Interviewer: The target is an HMA domain-containing protein from Bacillota: MADLVATSLKVYGMRDAAAAQRAYDALRQIDGVQQISMNVTLRRINVTHTPRRGITQELVAALRSLGFYAQQKG

The starting nanobody, numbered sequentially along its chain, is: QVQLQESGGGLVQAGGSLRLSCAASGITLSTADNAWYRQTPGKQRERIAIIESSGTINYVDSVKGRFTISRDDAKNTMYLQMNSLIPEDTAVYYCNLGTTSGDWLTVFWGRGTQVTVSS

Folding the sequences together gives this model.
Amino acid sequence: MADLVATSLKVYGMRDAAAAQRAYDALRQIDGVQQISMNVTLRRINVTHTPRRGITQELVAALRSLGFYAQQKG
Amino acid sequence: QVQLQESGGGLVQAGGSLRLSCAASGITLSTADNAWYRQTPGKQRERIAIIESSGTINYVDSVKGRFTISRDDAKNTMYLQMNSLIPEDTAVYYCNLGTTSGDWLTVFWGRGTQVTVSS
Repeated sequence: MADLVATSLKVYGMRDAAAAQRAYDALRQIDGVQQISMNVTLRRINVTHTPRRGITQELVAALRSLGFYAQQKG
Repeated sequence: QVQLQESGGGLVQAGGSLRLSCAASGITLSTADNAWYRQTPGKQRERIAIIESSGTINYVDSVKGRFTISRDDAKNTMYLQMNSLIPEDTAVYYCNLGTTSGDWLTVFWGRGTQVTVSS
């Protein structure tokens, strides 16, 4: 039994499957990430993760370091 | 809510065996790709065994003949039987599920279980 939190991201620049793969590979390596849902058409990534302090900032930073503009939506 | 609970890890002597379990709730394993990954410090997670939703099973060469992936649909639990363990098998082992629905791809990870093989 674990308390998990969802972070929803709009990811500008994630235009195709190759970009989505790069985003996925970066996010899945972040400690505490347990679920990643992606929709390239909507440029959305939803991440379910532990409530570890700073993890949301890590998610956004990882995407921005790849050249995407990532905006938390919920 | 999908939850994955790994168990069965621990310390074992070289030549020994362990059986890992991944109990799933909130998702039916037979509808998804089911996989085991492992990770050593400083390296990326490596997929070592998979049961595809089609039923097709594949292993990486380093574990073929020693590891067996299986699934018990009645218990909604995936297993990894690990035999003839060697120190190089020391890693954190993760269960992994992959599904698609429409244009959404969803990947689920367990929290991992440590396996340590002493020489």

Designer: Every structure here is a prediction, and every verdict rests on computed interface quality, not on measured affinity.

Interviewer: What does W104->T do in the nanobody's CDR3 loop?

Designer: W104 lies against the target's S37, M38, N39, R44 and N46. The mutant is a large predicted loss, with no reliable bound structure. Threonine is probably too small to cover the surface that the indole ring spans.

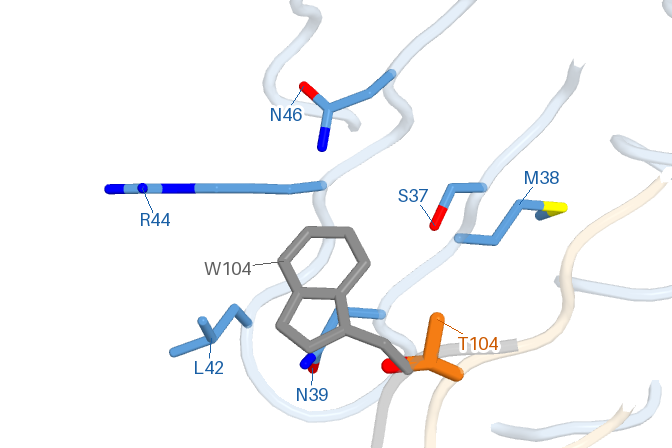
W104->T beside target S37, M38, N39, L42, R44 and N46, with the old side chain gray, the new one orange and target residues blue. Dashes in these pictures mark polar contacts in a single prediction; the text follows the consensus of the predictions, so the two can differ.

Interviewer: And D103->P, next door?

Designer: D103 only grazes target M38, N39 and T41. Proline comes out behind in the prediction, and its placement on the target is uncertain. Its ring may restrict the loop just before W104. The starting design remains our template, the best so far.

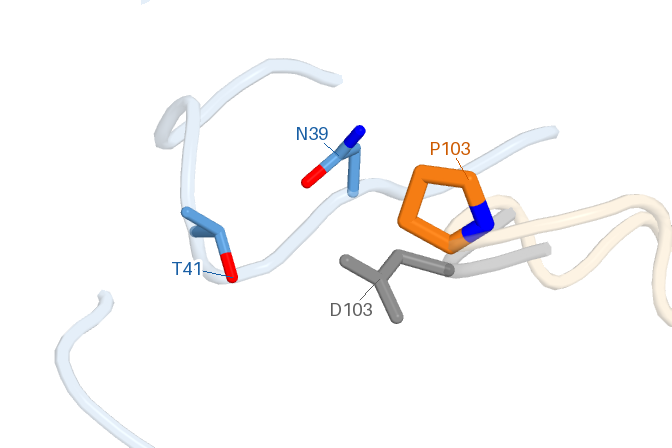
D103->P near target N39 and T41.

Interviewer: How about T106->V?

Designer: T106 rests on target Q35 and S37 and hydrogen-bonds to S37. The prediction is essentially level, so threonine stays. Valine retains only the packing on S37, which suggests that the hydroxyl is dispensable when a similar shape replaces it.

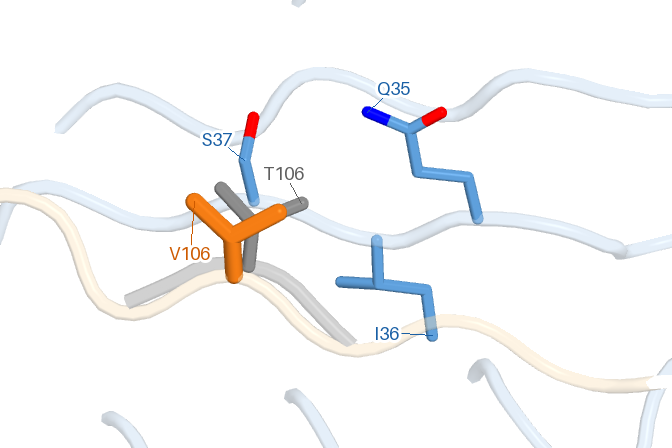
T106->V with target Q35, I36 and S37.

Interviewer: What happens with L105->I?

Designer: L105 makes a main-chain hydrogen bond with the backbone of target M38. This is a predicted gain, and I105 enters the template. The bond is unchanged, so contacts don't explain it. Isoleucine branches at the beta carbon, which might favor an extended backbone alongside the target's strand.

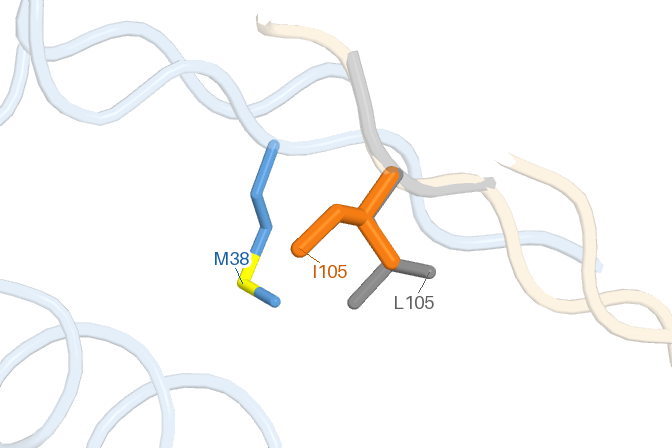
L105->I next to target M38.

Interviewer: What about W104->N?

Designer: This replaces the ring covering target S37 through N39, R44 and N46. It comes out far behind in the prediction, without a dependable pose. As with threonine, a small polar group seems a poor substitute for a broad face, even on a largely polar patch.

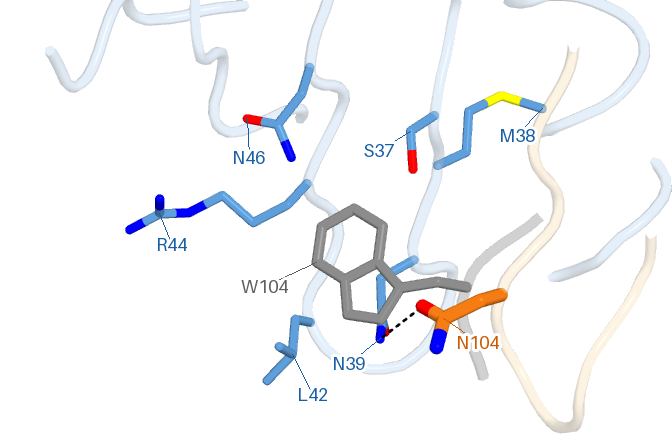
W104->N among target S37, M38, N39, L42, R44 and N46.

Interviewer: How does F108->P fare?

Designer: F108 leans on target Q35. Proline brings a large predicted loss, and the model cannot settle on a complex. The binder's V107 and W109 both bond to the target's backbone, and a proline between them plausibly distorts that pairing.

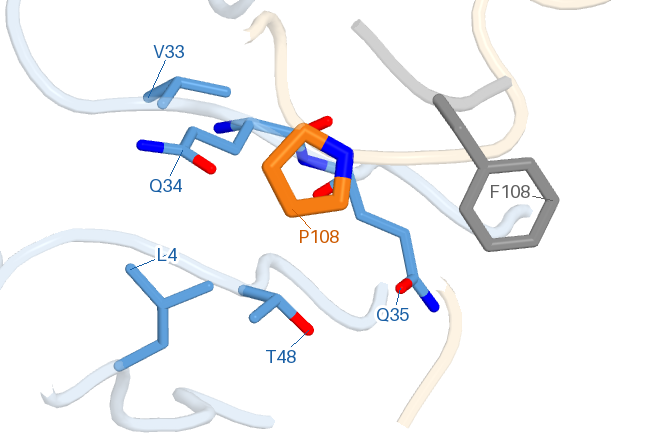
F108->P, overlaid on the earlier design's pose, with target L4, V33, Q34, Q35 and T48.

Interviewer: And D103->Y?

Designer: The aspartate sits at the fringe of target M38, N39 and T41. The result is a predicted loss. Tyrosine merely brushes M38 and N39, so its ring apparently finds nothing to rest on.

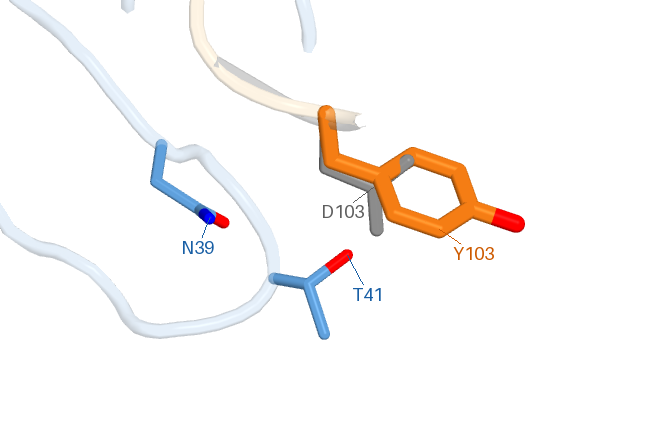
D103->Y near target N39 and T41.

Interviewer: What does I105->V give?

Designer: I105 holds the backbone bond to target M38. There is no real predicted difference, and isoleucine stays. Valine preserves the bond, so the extra carbon seems to matter little.

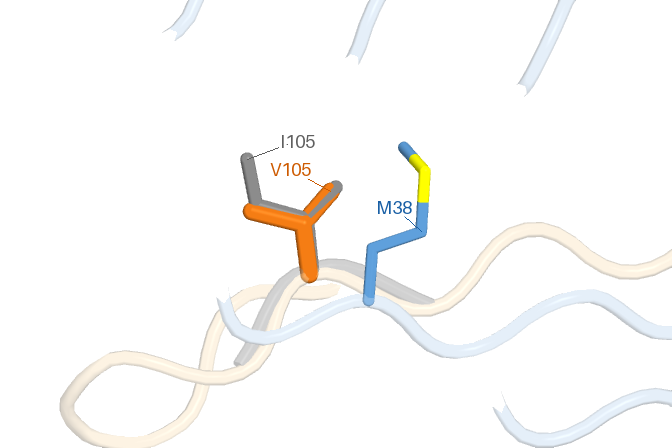
I105->V next to target M38.

Interviewer: Suppose the change is D103->A.

Designer: That trims the side chain skimming target M38, N39 and T41. The mutant falls behind in the prediction. Alanine still grazes M38 and N39, but not T41. Since both small and large replacements lose, aspartate's polar group may be helping, perhaps by shaping the loop.

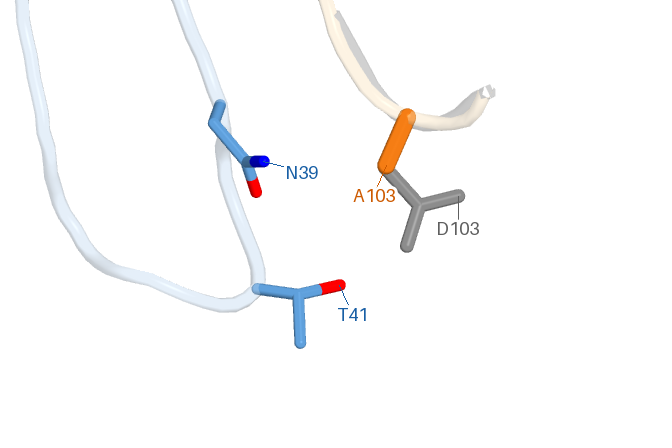
D103->A near target N39 and T41.

Interviewer: What about V107->Y?

Designer: V107 packs against Y24 on a target helix and pairs with the backbone of target I36. Tyrosine comes out ahead in the prediction and joins the template. Both interactions persist, and the binder's framework residue W109 now meets target R28. An aromatic ring may fit against Y24 more fully than valine does.

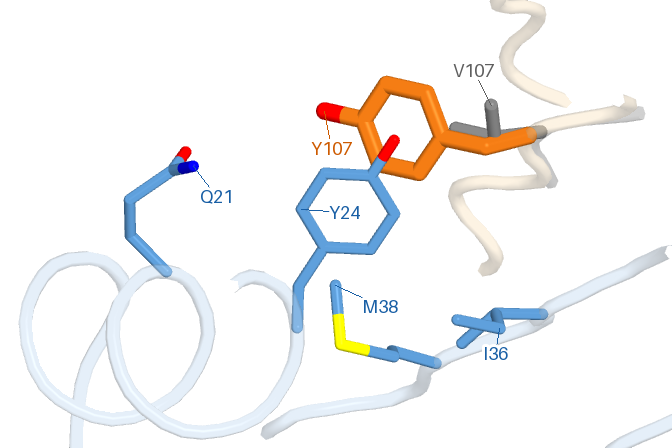
V107->Y with target Q21, Y24, I36 and M38.

Interviewer: And F108->I?

Designer: The phenyl ring lies on target Q35. We get a predicted gain, so I108 is carried forward. Isoleucine also packs on Q35, while W109 loses its contact with R28. A branched hydrocarbon may suit both the extended backbone and the glutamine's methylene groups.

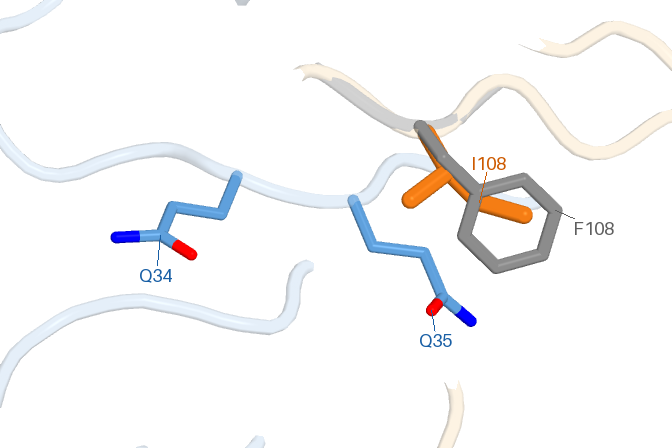
F108->I beside target Q34 and Q35.

Interviewer: What if I105->L restores the original residue?

Designer: I105 still pairs with target M38 through its backbone. The prediction is about even, and the template keeps isoleucine. Leucine makes the same bond. The earlier advantage doesn't reappear in this background, so any preference for beta branching here is doubtful.

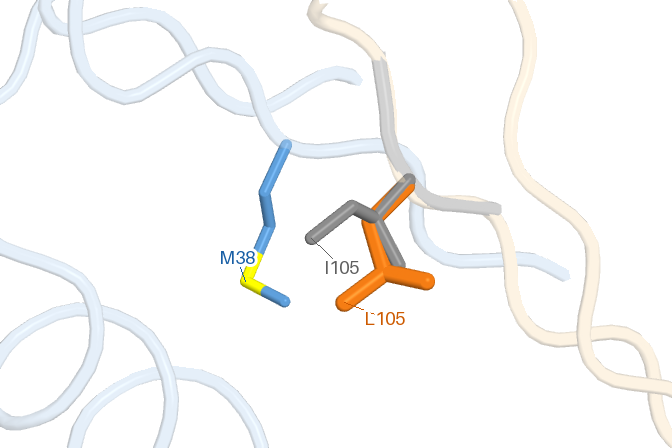
I105->L next to target M38.

Interviewer: How does D103->I turn out?

Designer: D103 has just its glancing contacts with target M38, N39 and T41. The predicted loss is large. Yet isoleucine packs on N39, and W109 regains R28, so the added contacts don't account for it. A branched, nonpolar residue may be awkward in this part of the loop.

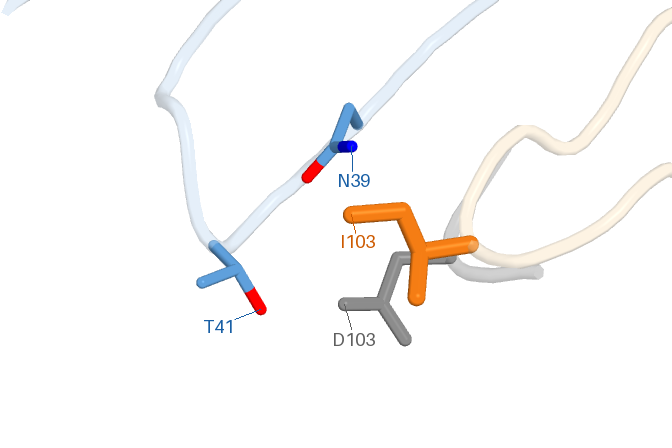
D103->I near target N39 and T41.

Interviewer: And I108->H?

Designer: I108 sits against target Q35. Histidine comes out far behind in the prediction, although it keeps that packing and adds a hydrogen bond to Q35. Possibly the new bond doesn't repay the cost of taking a polar ring out of water.

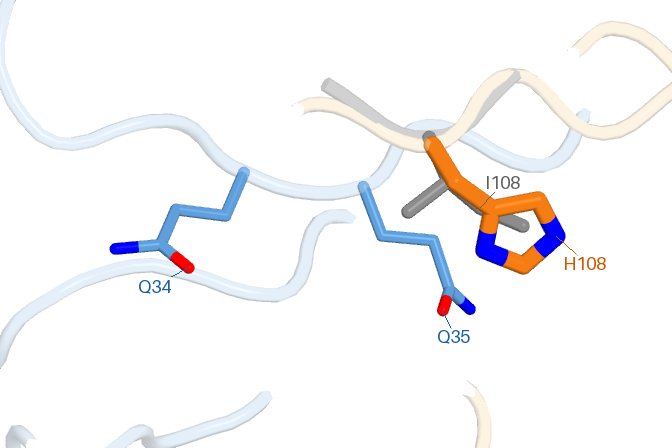
I108->H beside target Q34 and Q35.

Interviewer: What comes of Y107->T?

Designer: Y107 touches target Y24 and bonds to the I36 backbone. Threonine gives a predicted loss. It keeps both interactions, but presumably offers Y24 less surface than the ring does.

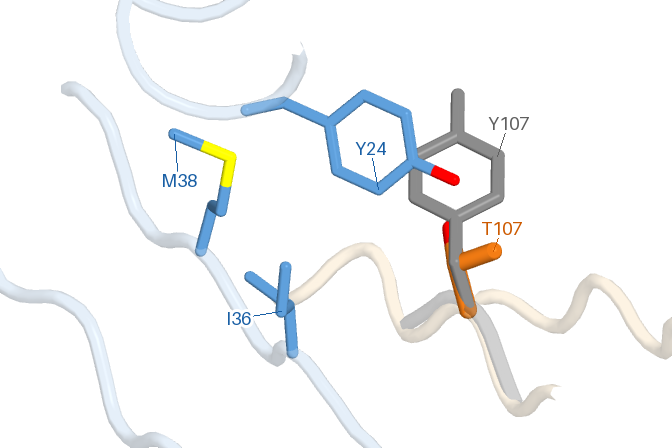
Y107->T with target Y24, I36 and M38.

Interviewer: What about N96->Y, at the start of CDR3?

Designer: N96 scarcely reaches target Y24. This mutant trails the template in the prediction. Tyrosine also only grazes Y24, while the binder's Y107 picks up packing on target I36, and W109 on Q34. The contacts leave the loss unexplained, though the bulk might disturb the loop's base.

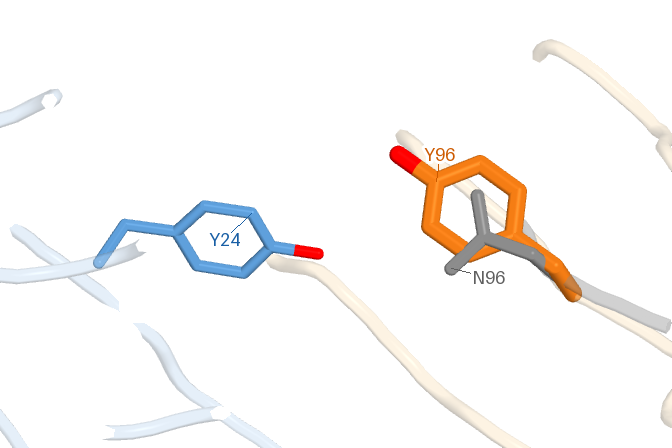
N96->Y near target Y24.

Interviewer: How does I108->T compare?

Designer: Isoleucine supplies nonpolar packing on target Q35. The change is a predicted loss. Threonine trades that packing for a hydrogen bond to Q35. It is beta-branched too, so branching alone looks insufficient. Together with histidine, it points to a preference for hydrocarbon here.

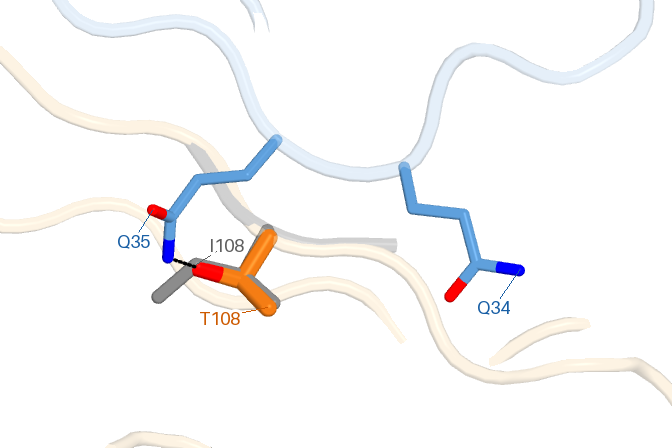
I108->T beside target Q34 and Q35.

Interviewer: And Y107->W?

Designer: The tyrosine rests on target Y24, with its main chain bonded to I36. Tryptophan comes out behind in the prediction. It retains the bond and spreads across Y24, I36 and M38. Tyrosine may be about the size this site accommodates, with valine and threonine too small and tryptophan too bulky.

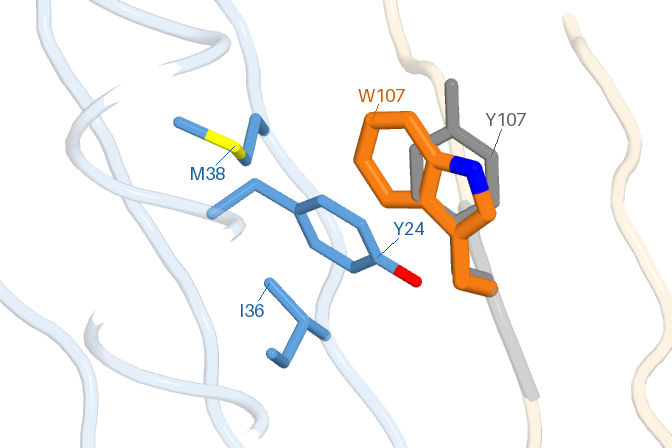
Y107->W with target Y24, I36 and M38.

Interviewer: What does D103->N do?

Designer: Aspartate lightly touches target M38, N39 and T41. The prediction is practically unchanged, so D103 stays. Asparagine grazes the same residues, plus V40. Because it matches aspartate where proline, tyrosine, alanine and isoleucine lose, a short polar side chain probably matters more than the charge.

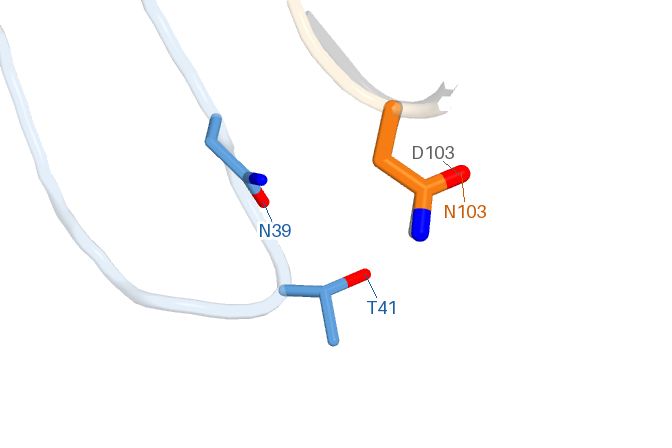
D103->N near target N39 and T41.

Interviewer: Which design is best overall?

Designer: The template carrying L105->I, V107->Y and F108->I. It has a confidently modelled interface and comes out far ahead of the start in the prediction.

Its sequence is: QVQLQESGGGLVQAGGSLRLSCAASGITLSTADNAWYRQTPGKQRERIAIIESSGTINYVDSVKGRFTISRDDAKNTMYLQMNSLIPEDTAVYYCNLGTTSGDWITYIWGRGTQVTVSS

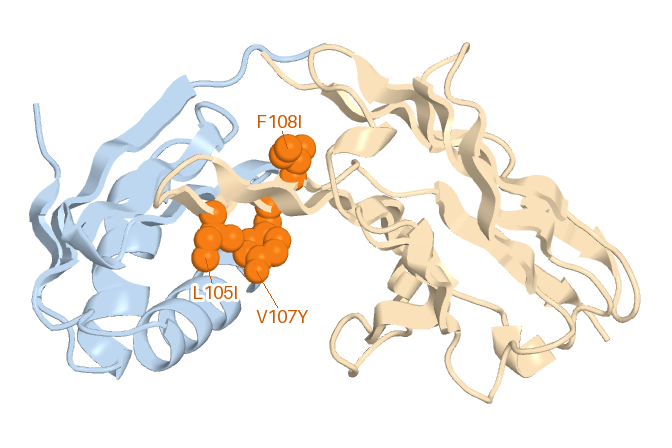
The final complex, with the target pale blue, the binder pale orange and the side chains that differ from the start as orange spheres.

Interviewer: So what does this target want from a binder?

Designer: The predictions favor an extended stretch of binder running along the target's strand from Q34 to M38. Binder positions 105, 107 and 109 make backbone hydrogen bonds to target M38, I36 and Q34, respectively.

Among the binder's side chains, they favor tryptophan at 104, covering target S37 through N39, R44 and N46. Tyrosine is preferred at 107, against target Y24, and isoleucine at 108, against Q35. W109 also hydrogen-bonds to Y24, though no mutant tests it. Position 105 accepts isoleucine, valine or leucine, and 106 accepts threonine or valine. Position 103 does best with aspartate or asparagine, despite its faint contact.

The predictions argue against small polar residues at 104, proline at 103 or 108, nonpolar or aromatic replacements at 103, and polar ones at 108. They also disfavor threonine or tryptophan at 107 and tyrosine at 96. An extra contact or hydrogen bond is not enough by itself, since several mutants add one and still fall behind in the prediction.